Designing a minibinder for a DUF3870 protein

The target is a DUF3870 domain-containing protein from Bacillota: MTQAPQSSKLGHRTATGVISVKYESAYFCGYAKLPSALPTTVTNSGLTLGLLLELETGTILDASVTLLSELAIKMVKSYVIGKNIVDDYESISQEVLYRHQGVAAKPIIKALTDIRRAYIEYMEKNSFFLRS

Our starting binder has 74 residues: SATRERYGRWPFPSGRQVDFRLTIAEDGRATLGYDPRELTPFLYRLAARSMVEALRENGLDEDADALERMIAAQ

Predicted structure:
């Protein structure tokens, strides 16, 4: 599922009075289901991983995750912050698999995969300008 | 044939741009330079593929083929 990028950047007024907005970063999120201890729960536990990405590079600037444990949140942030969502994807996924022992490991990787795909698709919309 | 040079740019949502220079030697070998000089591997490949498309859209198929061969060798 492709998500629209979001930015914290404010718009700027140009010389003609039309606001021109420049974006350096955007929020990308991915969703995955968490396994339930009860096989028939009517409320599905969900995991939302959020990443603030530097748009020019794919560098992960910050992260959020909908886990209840503050320690678990701290660990997830440590796996991803400073890494590159595309070029470090395999390294991050391996770190999660080996260091995040529990039911959330594969959901985190699923959400990460969706964010990576969304970022790639967002960047693929840019066009190369050929000069004569 | 002589050495050929093609120029282009890749815009970012921030408003910043990366300038590219494609150099094709007489033997048909392509090299692709860029400024700023630090670009992630993904963004380099994305921009290079987009340049191939731009060259073809402008009828520069020989240049596009040379660039495509360079990309495939990586």

Where do they meet? At the start, the binder's first strand pairs with the target's tail at F129 and R131. The binder's helix covers target F128 and L130 and reaches across Y119, I120 and M123 to V86 and D87, while binder R16 forms a salt bridge with target E56. All structures and binding effects here are computed, not measured.

Each step mutates the best design so far, which we call the reference. Mutations always belong to the binder.

Step 1. F12 rests against target E56 and M123, and F42 against target V86, Y119 and I120. F12→Y + F42→K would impair recognition. True?

Prediction: True, recognition would be impaired, and no reliable bound arrangement emerges. Lysine probably suits that hydrophobic patch poorly, though the tyrosine may also contribute.

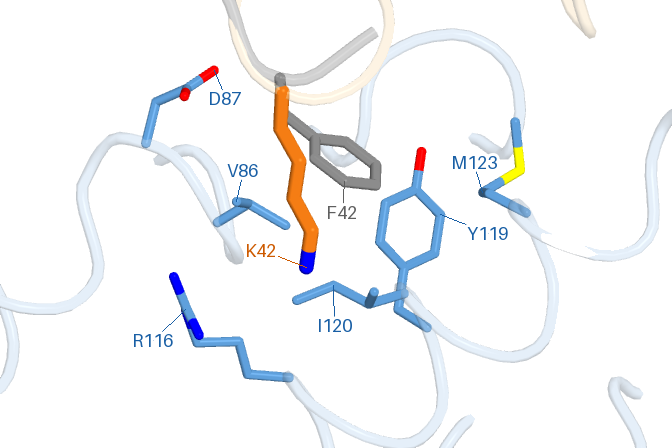
F42→K overlaid on the reference pose near target V86, Y119 and I120, with the old side chain gray, the new one orange and target residues blue. Throughout, dashed lines are the polar contacts of just the one model drawn; some don't hold up in repeat predictions, and the text doesn't count them.

Step 2. Y7, in the first strand, lies against target R131 and pairs with its backbone. Does Y7→R leave binding intact?

Prediction: Yes, essentially untouched, and the reference stands. Arginine keeps both interactions, presumably because backbone pairing needs no aromatic ring.

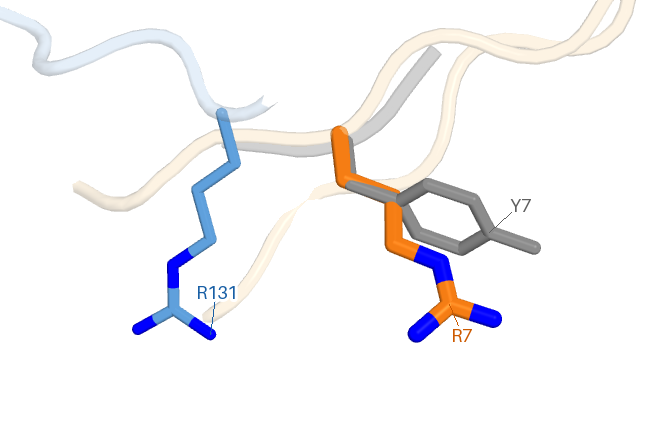
Y7→R beside target R131.

Step 3. W10 contacts target N126, S127 and F128, while A47, in the helix, grazes F128. Would you expect W10→M + A47→P to help engagement?

Prediction: No, it should hinder engagement severely, and the binder cannot be placed with confidence. Proline may disrupt the helix, but this step cannot separate the mutations.

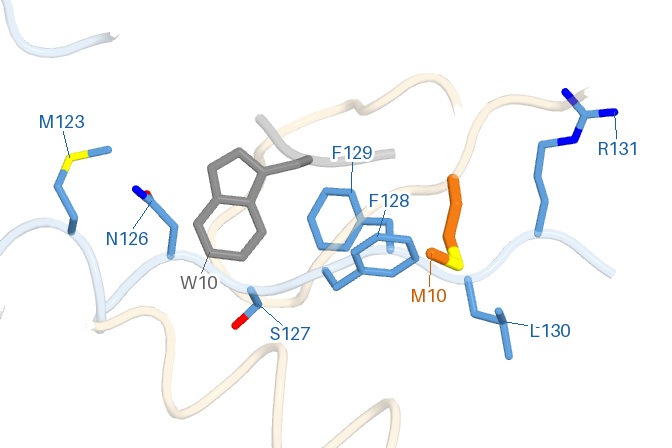
W10→M overlaid on the reference pose near target N126, S127 and F128.

Step 4. F12 meets target E56 and M123, and the binder's helical L55 meets target L130. Would ordering F12→Y + L55→H give us a better binder?

Prediction: No, a much worse one, with no dependable placement. Both mutations make hydrophobic contact residues more polar, which may be the cost.

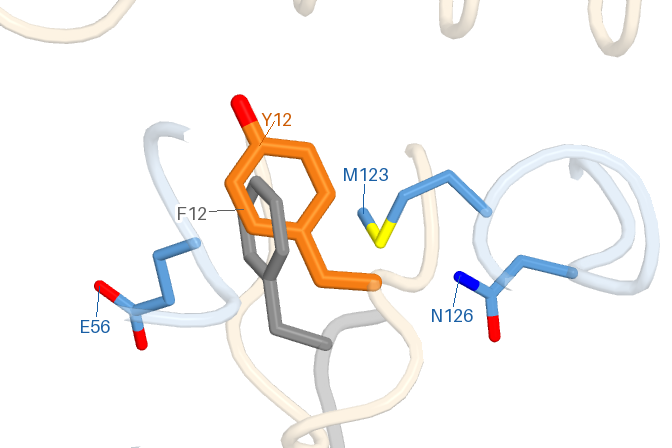
F12→Y overlaid on the reference pose near target E56, M123 and N126.

Step 5. F20, in the second strand, touches target F128, and loop residue T40 touches target T57. F20→T + T40→I would impair recognition. True?

Prediction: True, and badly, leaving the complex uncertain. Small, polar threonine may cover the target's phenylalanine poorly, although the loop mutation could also matter.

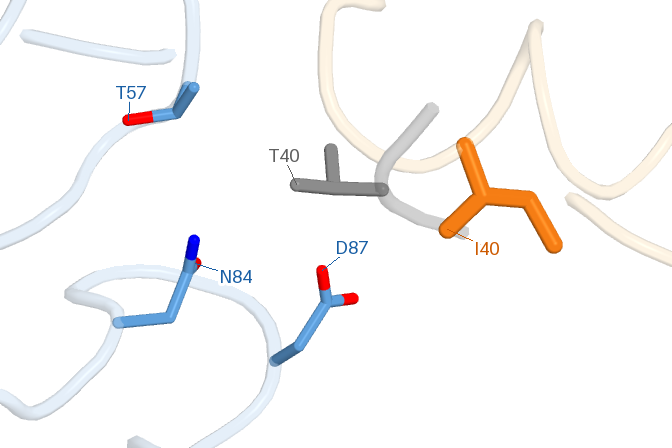
T40→I overlaid on the reference pose near target T57, N84 and D87.

Step 6. In the first strand, W10 lies against target N126, S127 and F128, while P11 only brushes N126, S127 and F129. Does W10→M + P11→I leave binding intact?

Prediction: Yes, and it improves it greatly, making this the reference. M10 contacts target S127 and F129, while I11 touches target L130 and pairs with the backbone of F128. The pairing slides by one residue: binder Y7 now bonds to target S132, and binder R9 to target L130. Binder P13 gains target N126, and binder F12 loses its packing against target E56.

Why? Proline lacks a backbone NH, so replacing it plausibly lets the paired strand extend. Neither mutation is tested alone, however.

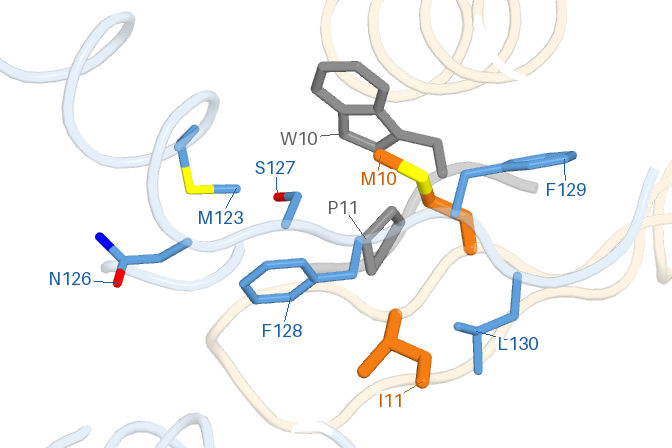
W10→M + P11→I beside target S127, F128, F129 and L130.

Step 7. Y7 pairs with the backbone of target S132, and G33, in the third strand, has no lasting target contact. Would you expect Y7→R + G33→R to help engagement?

Prediction: Yes, it should help, and both mutations carry forward. R7 keeps the backbone bond and R33 finds no regular partner, so the contacts do not explain the gain. Step 2 tests Y7→R in a different pose and cannot settle the credit.

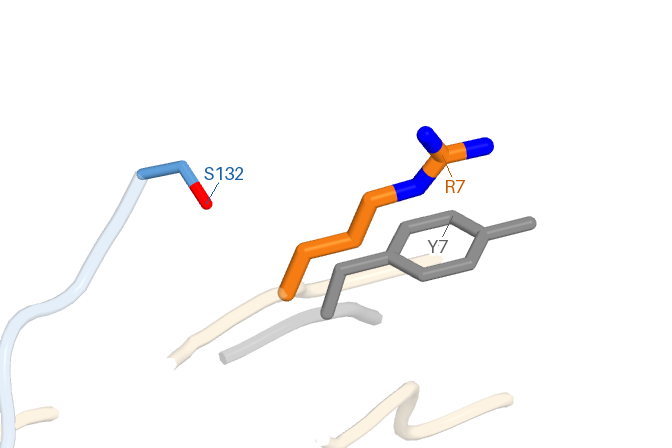
Y7→R beside target S132.

Step 8. F20 now rests against target F129. Would ordering F20→L give us a better binder?

Prediction: Yes, a better binder, which becomes the reference. L20 keeps that contact and binder M10 gains target F128, although binder P13, S14 and S50 lose contacts with target S127, E56 and F129, respectively. A smaller hydrophobic side chain may let the target's tail settle more comfortably.

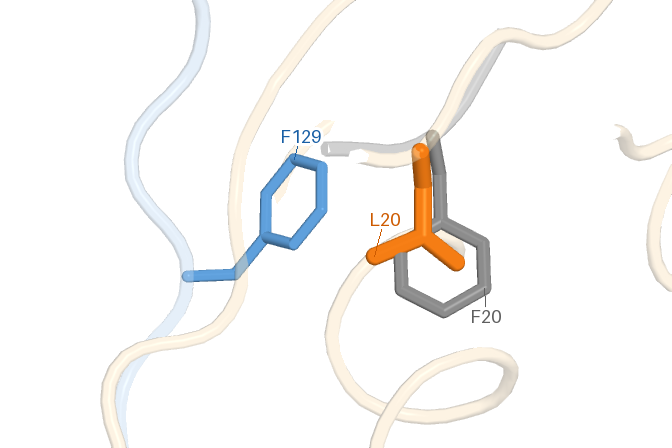
F20→L beside target F129.

Step 9. G8, in the first strand, skims target residues F129 through S132, and R16 forms its salt bridge with target E56. G8→N + R16→K would impair recognition. True?

Prediction: True, recognition would suffer greatly. K16 keeps the bridge and N8 touches target F129, but binder R7 and N58 lose their hydrogen bonds to target S132 and R131. A side chain at position 8 may displace the tail, though lysine could share the blame.

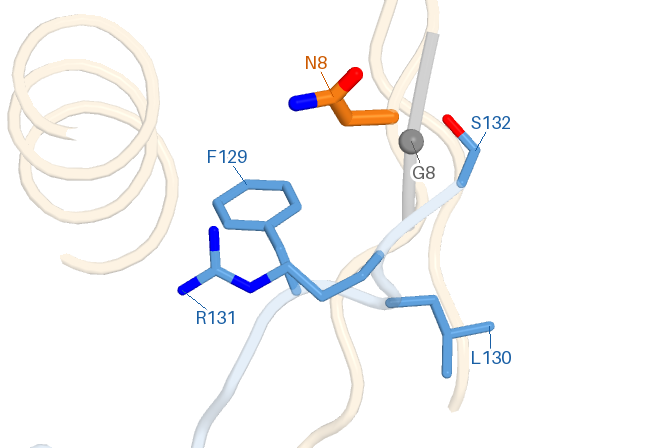
G8→N beside target F129, L130, R131 and S132.

Step 10. E57, on the helix, has no persistent contact with the target. Does E57→R leave binding intact?

Prediction: Yes, essentially unchanged, so we keep the reference. Arginine only grazes target F129, suggesting a position too peripheral for charge reversal to matter.

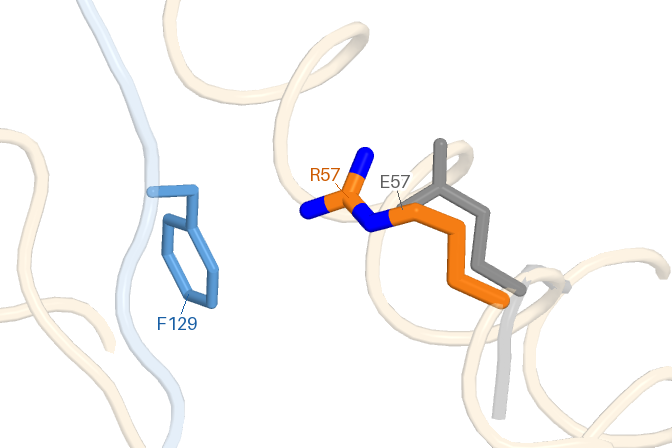
E57→R near target F129.

Step 11. L43, also on the helix, lightly touches target E56 and M123. Would you expect L43→Y to help engagement?

Prediction: No, it should hinder engagement sharply. Yet tyrosine hydrogen-bonds to target Y119 and to the backbone of target L55, E56 and T57. These contacts do not explain the loss; perhaps crowding or burying polar groups costs more than the bonds return.

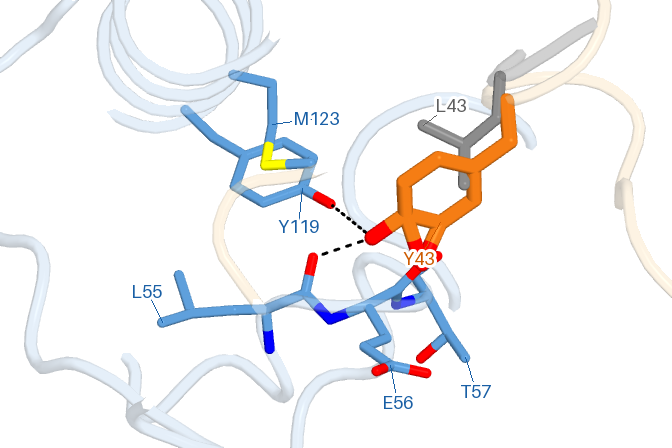
L43→Y among target L55, E56, T57, Y119 and M123.

Step 12. F12 now only brushes target M123, N126 and S127, and loop residue L60 grazes target R131. Would ordering F12→L + L60→D give us a better binder?

Prediction: No, a worse one. L12 makes only light contact, D60 has no steady partner, and binder M10 loses target F129. Either mutation might disturb the binder's own packing.

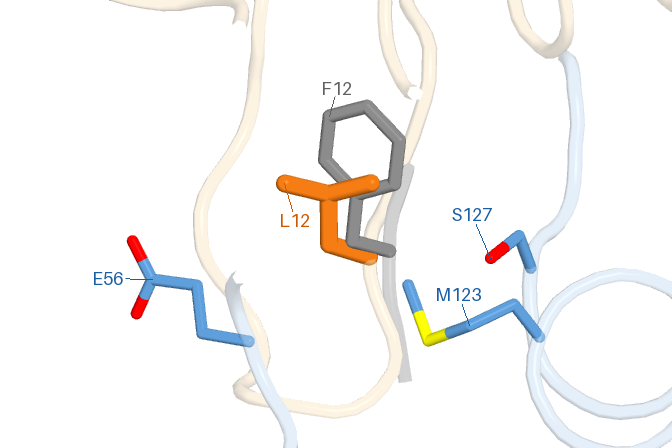
F12→L near target E56, M123 and S127.

Step 13. I11 pairs with target F128 and leans on L130, while loop residue Y34 makes no sustained target contact. I11→V + Y34→A would impair recognition. True?

Prediction: True, it would. Valine keeps the backbone bond but loses target L130, and binder R7 loses its bond to target S132. Valine may be too short, or removing Y34 may loosen the fold.

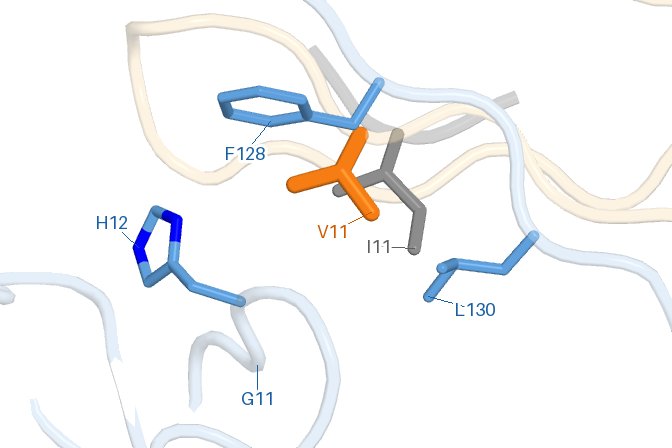
I11→V near target F128 and L130.

Step 14. M10 lies across target S127, F128 and F129, and loop residue S14 just reaches target E56. Does M10→L + S14→L leave binding intact?

Prediction: No, it impairs binding. Binder L10 keeps the same partners and L14 contacts target K22, E24 and E56. Leucine may be a poor neighbour for those charges, or methionine's flexibility may be missed.

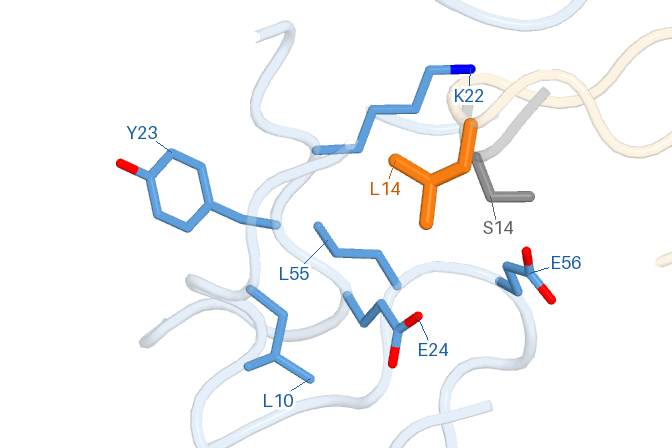
S14→L beside target K22, E24 and E56.

Step 15. Loop residue P13 nestles against target Y122, M123 and N126, and helical R45 forms a salt bridge with target D87. Would you expect P13→V + R45→I to help engagement?

Prediction: No, it should hinder it. Valine keeps proline's partners, adding target L55 and a backbone hydrogen bond with S127, but I45 loses the bridge. That loss, or a less rigid loop, may outweigh the additions.

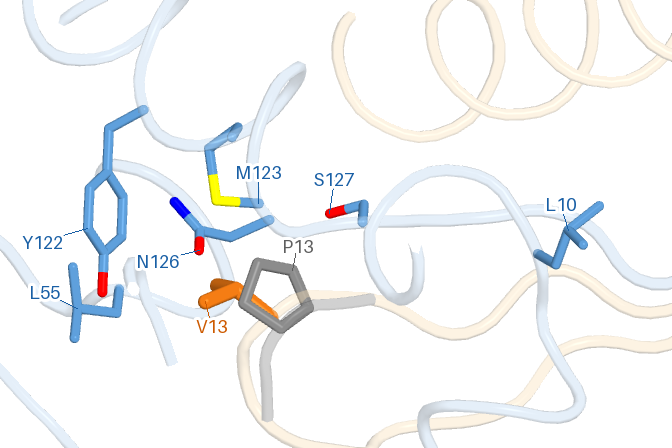
P13→V among target L55, Y122, M123, N126 and S127.

Step 16. F12 makes only glancing contact with target M123, N126 and S127. Would ordering F12→M alone give us a better binder?

Prediction: No, a worse binder. Methionine still brushes target N126 and S127. So small a change in contacts explains little; the ring may help shape the binder itself.

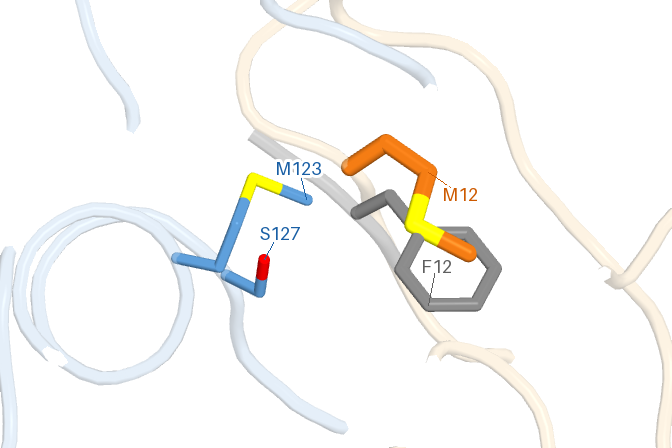
F12→M near target M123 and S127.

Step 17. Take the same F12, at the edge of target M123, N126 and S127. F12→H would impair recognition. True?

Prediction: True, and severely, with no trustworthy bound structure. Histidine is aromatic but polar, and methionine hydrophobic but flexible, so this position probably favors a nonpolar ring.

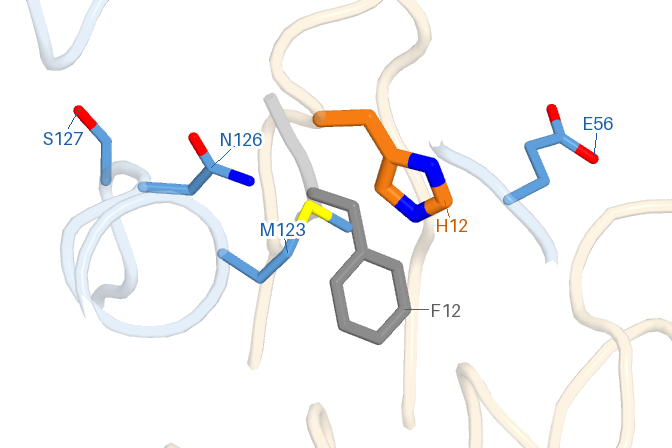
F12→H overlaid on the reference pose near target E56, M123, N126 and S127.

The best design is the reference from step 8, carrying Y7→R + W10→M + P11→I + F20→L + G33→R. It is predicted to bind far better than the start, with a confidently modelled interface.

Its sequence is: SATRERRGRMIFPSGRQVDLRLTIAEDGRATLRYDPRELTPFLYRLAARSMVEALRENGLDEDADALERMIAAQ

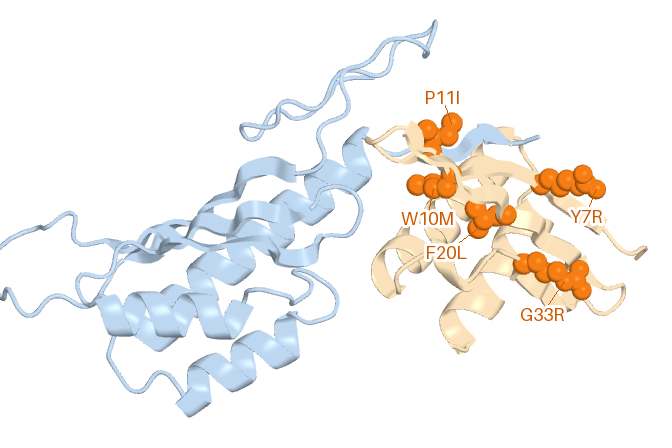
The final complex, with the target pale blue, the binder pale orange and the side chains that differ from the start as orange spheres.

So what does this target want? The predictions favor a strand whose positions 7, 9 and 11 pair with the backbone of target S132, L130 and F128, with methionine at 10 and isoleucine at 11. They favor hydrophobic cover for target F129 from binder L20, M51 and A54, and for the target helix from binder P13, F42 and L46. Around these, the best model keeps salt bridges from binder R16 and R45 to target E56 and D87, and a hydrogen bond from binder N58 to target R131.

What should we avoid? The predictions argue against replacing binder F12, however light its contacts, and against tyrosine at 43, despite its hydrogen bonds. More tentatively, since these mutations come in pairs, they disfavor proline in the pairing strand or mid-helix, a side chain at 8, and polar residues at hydrophobic contacts.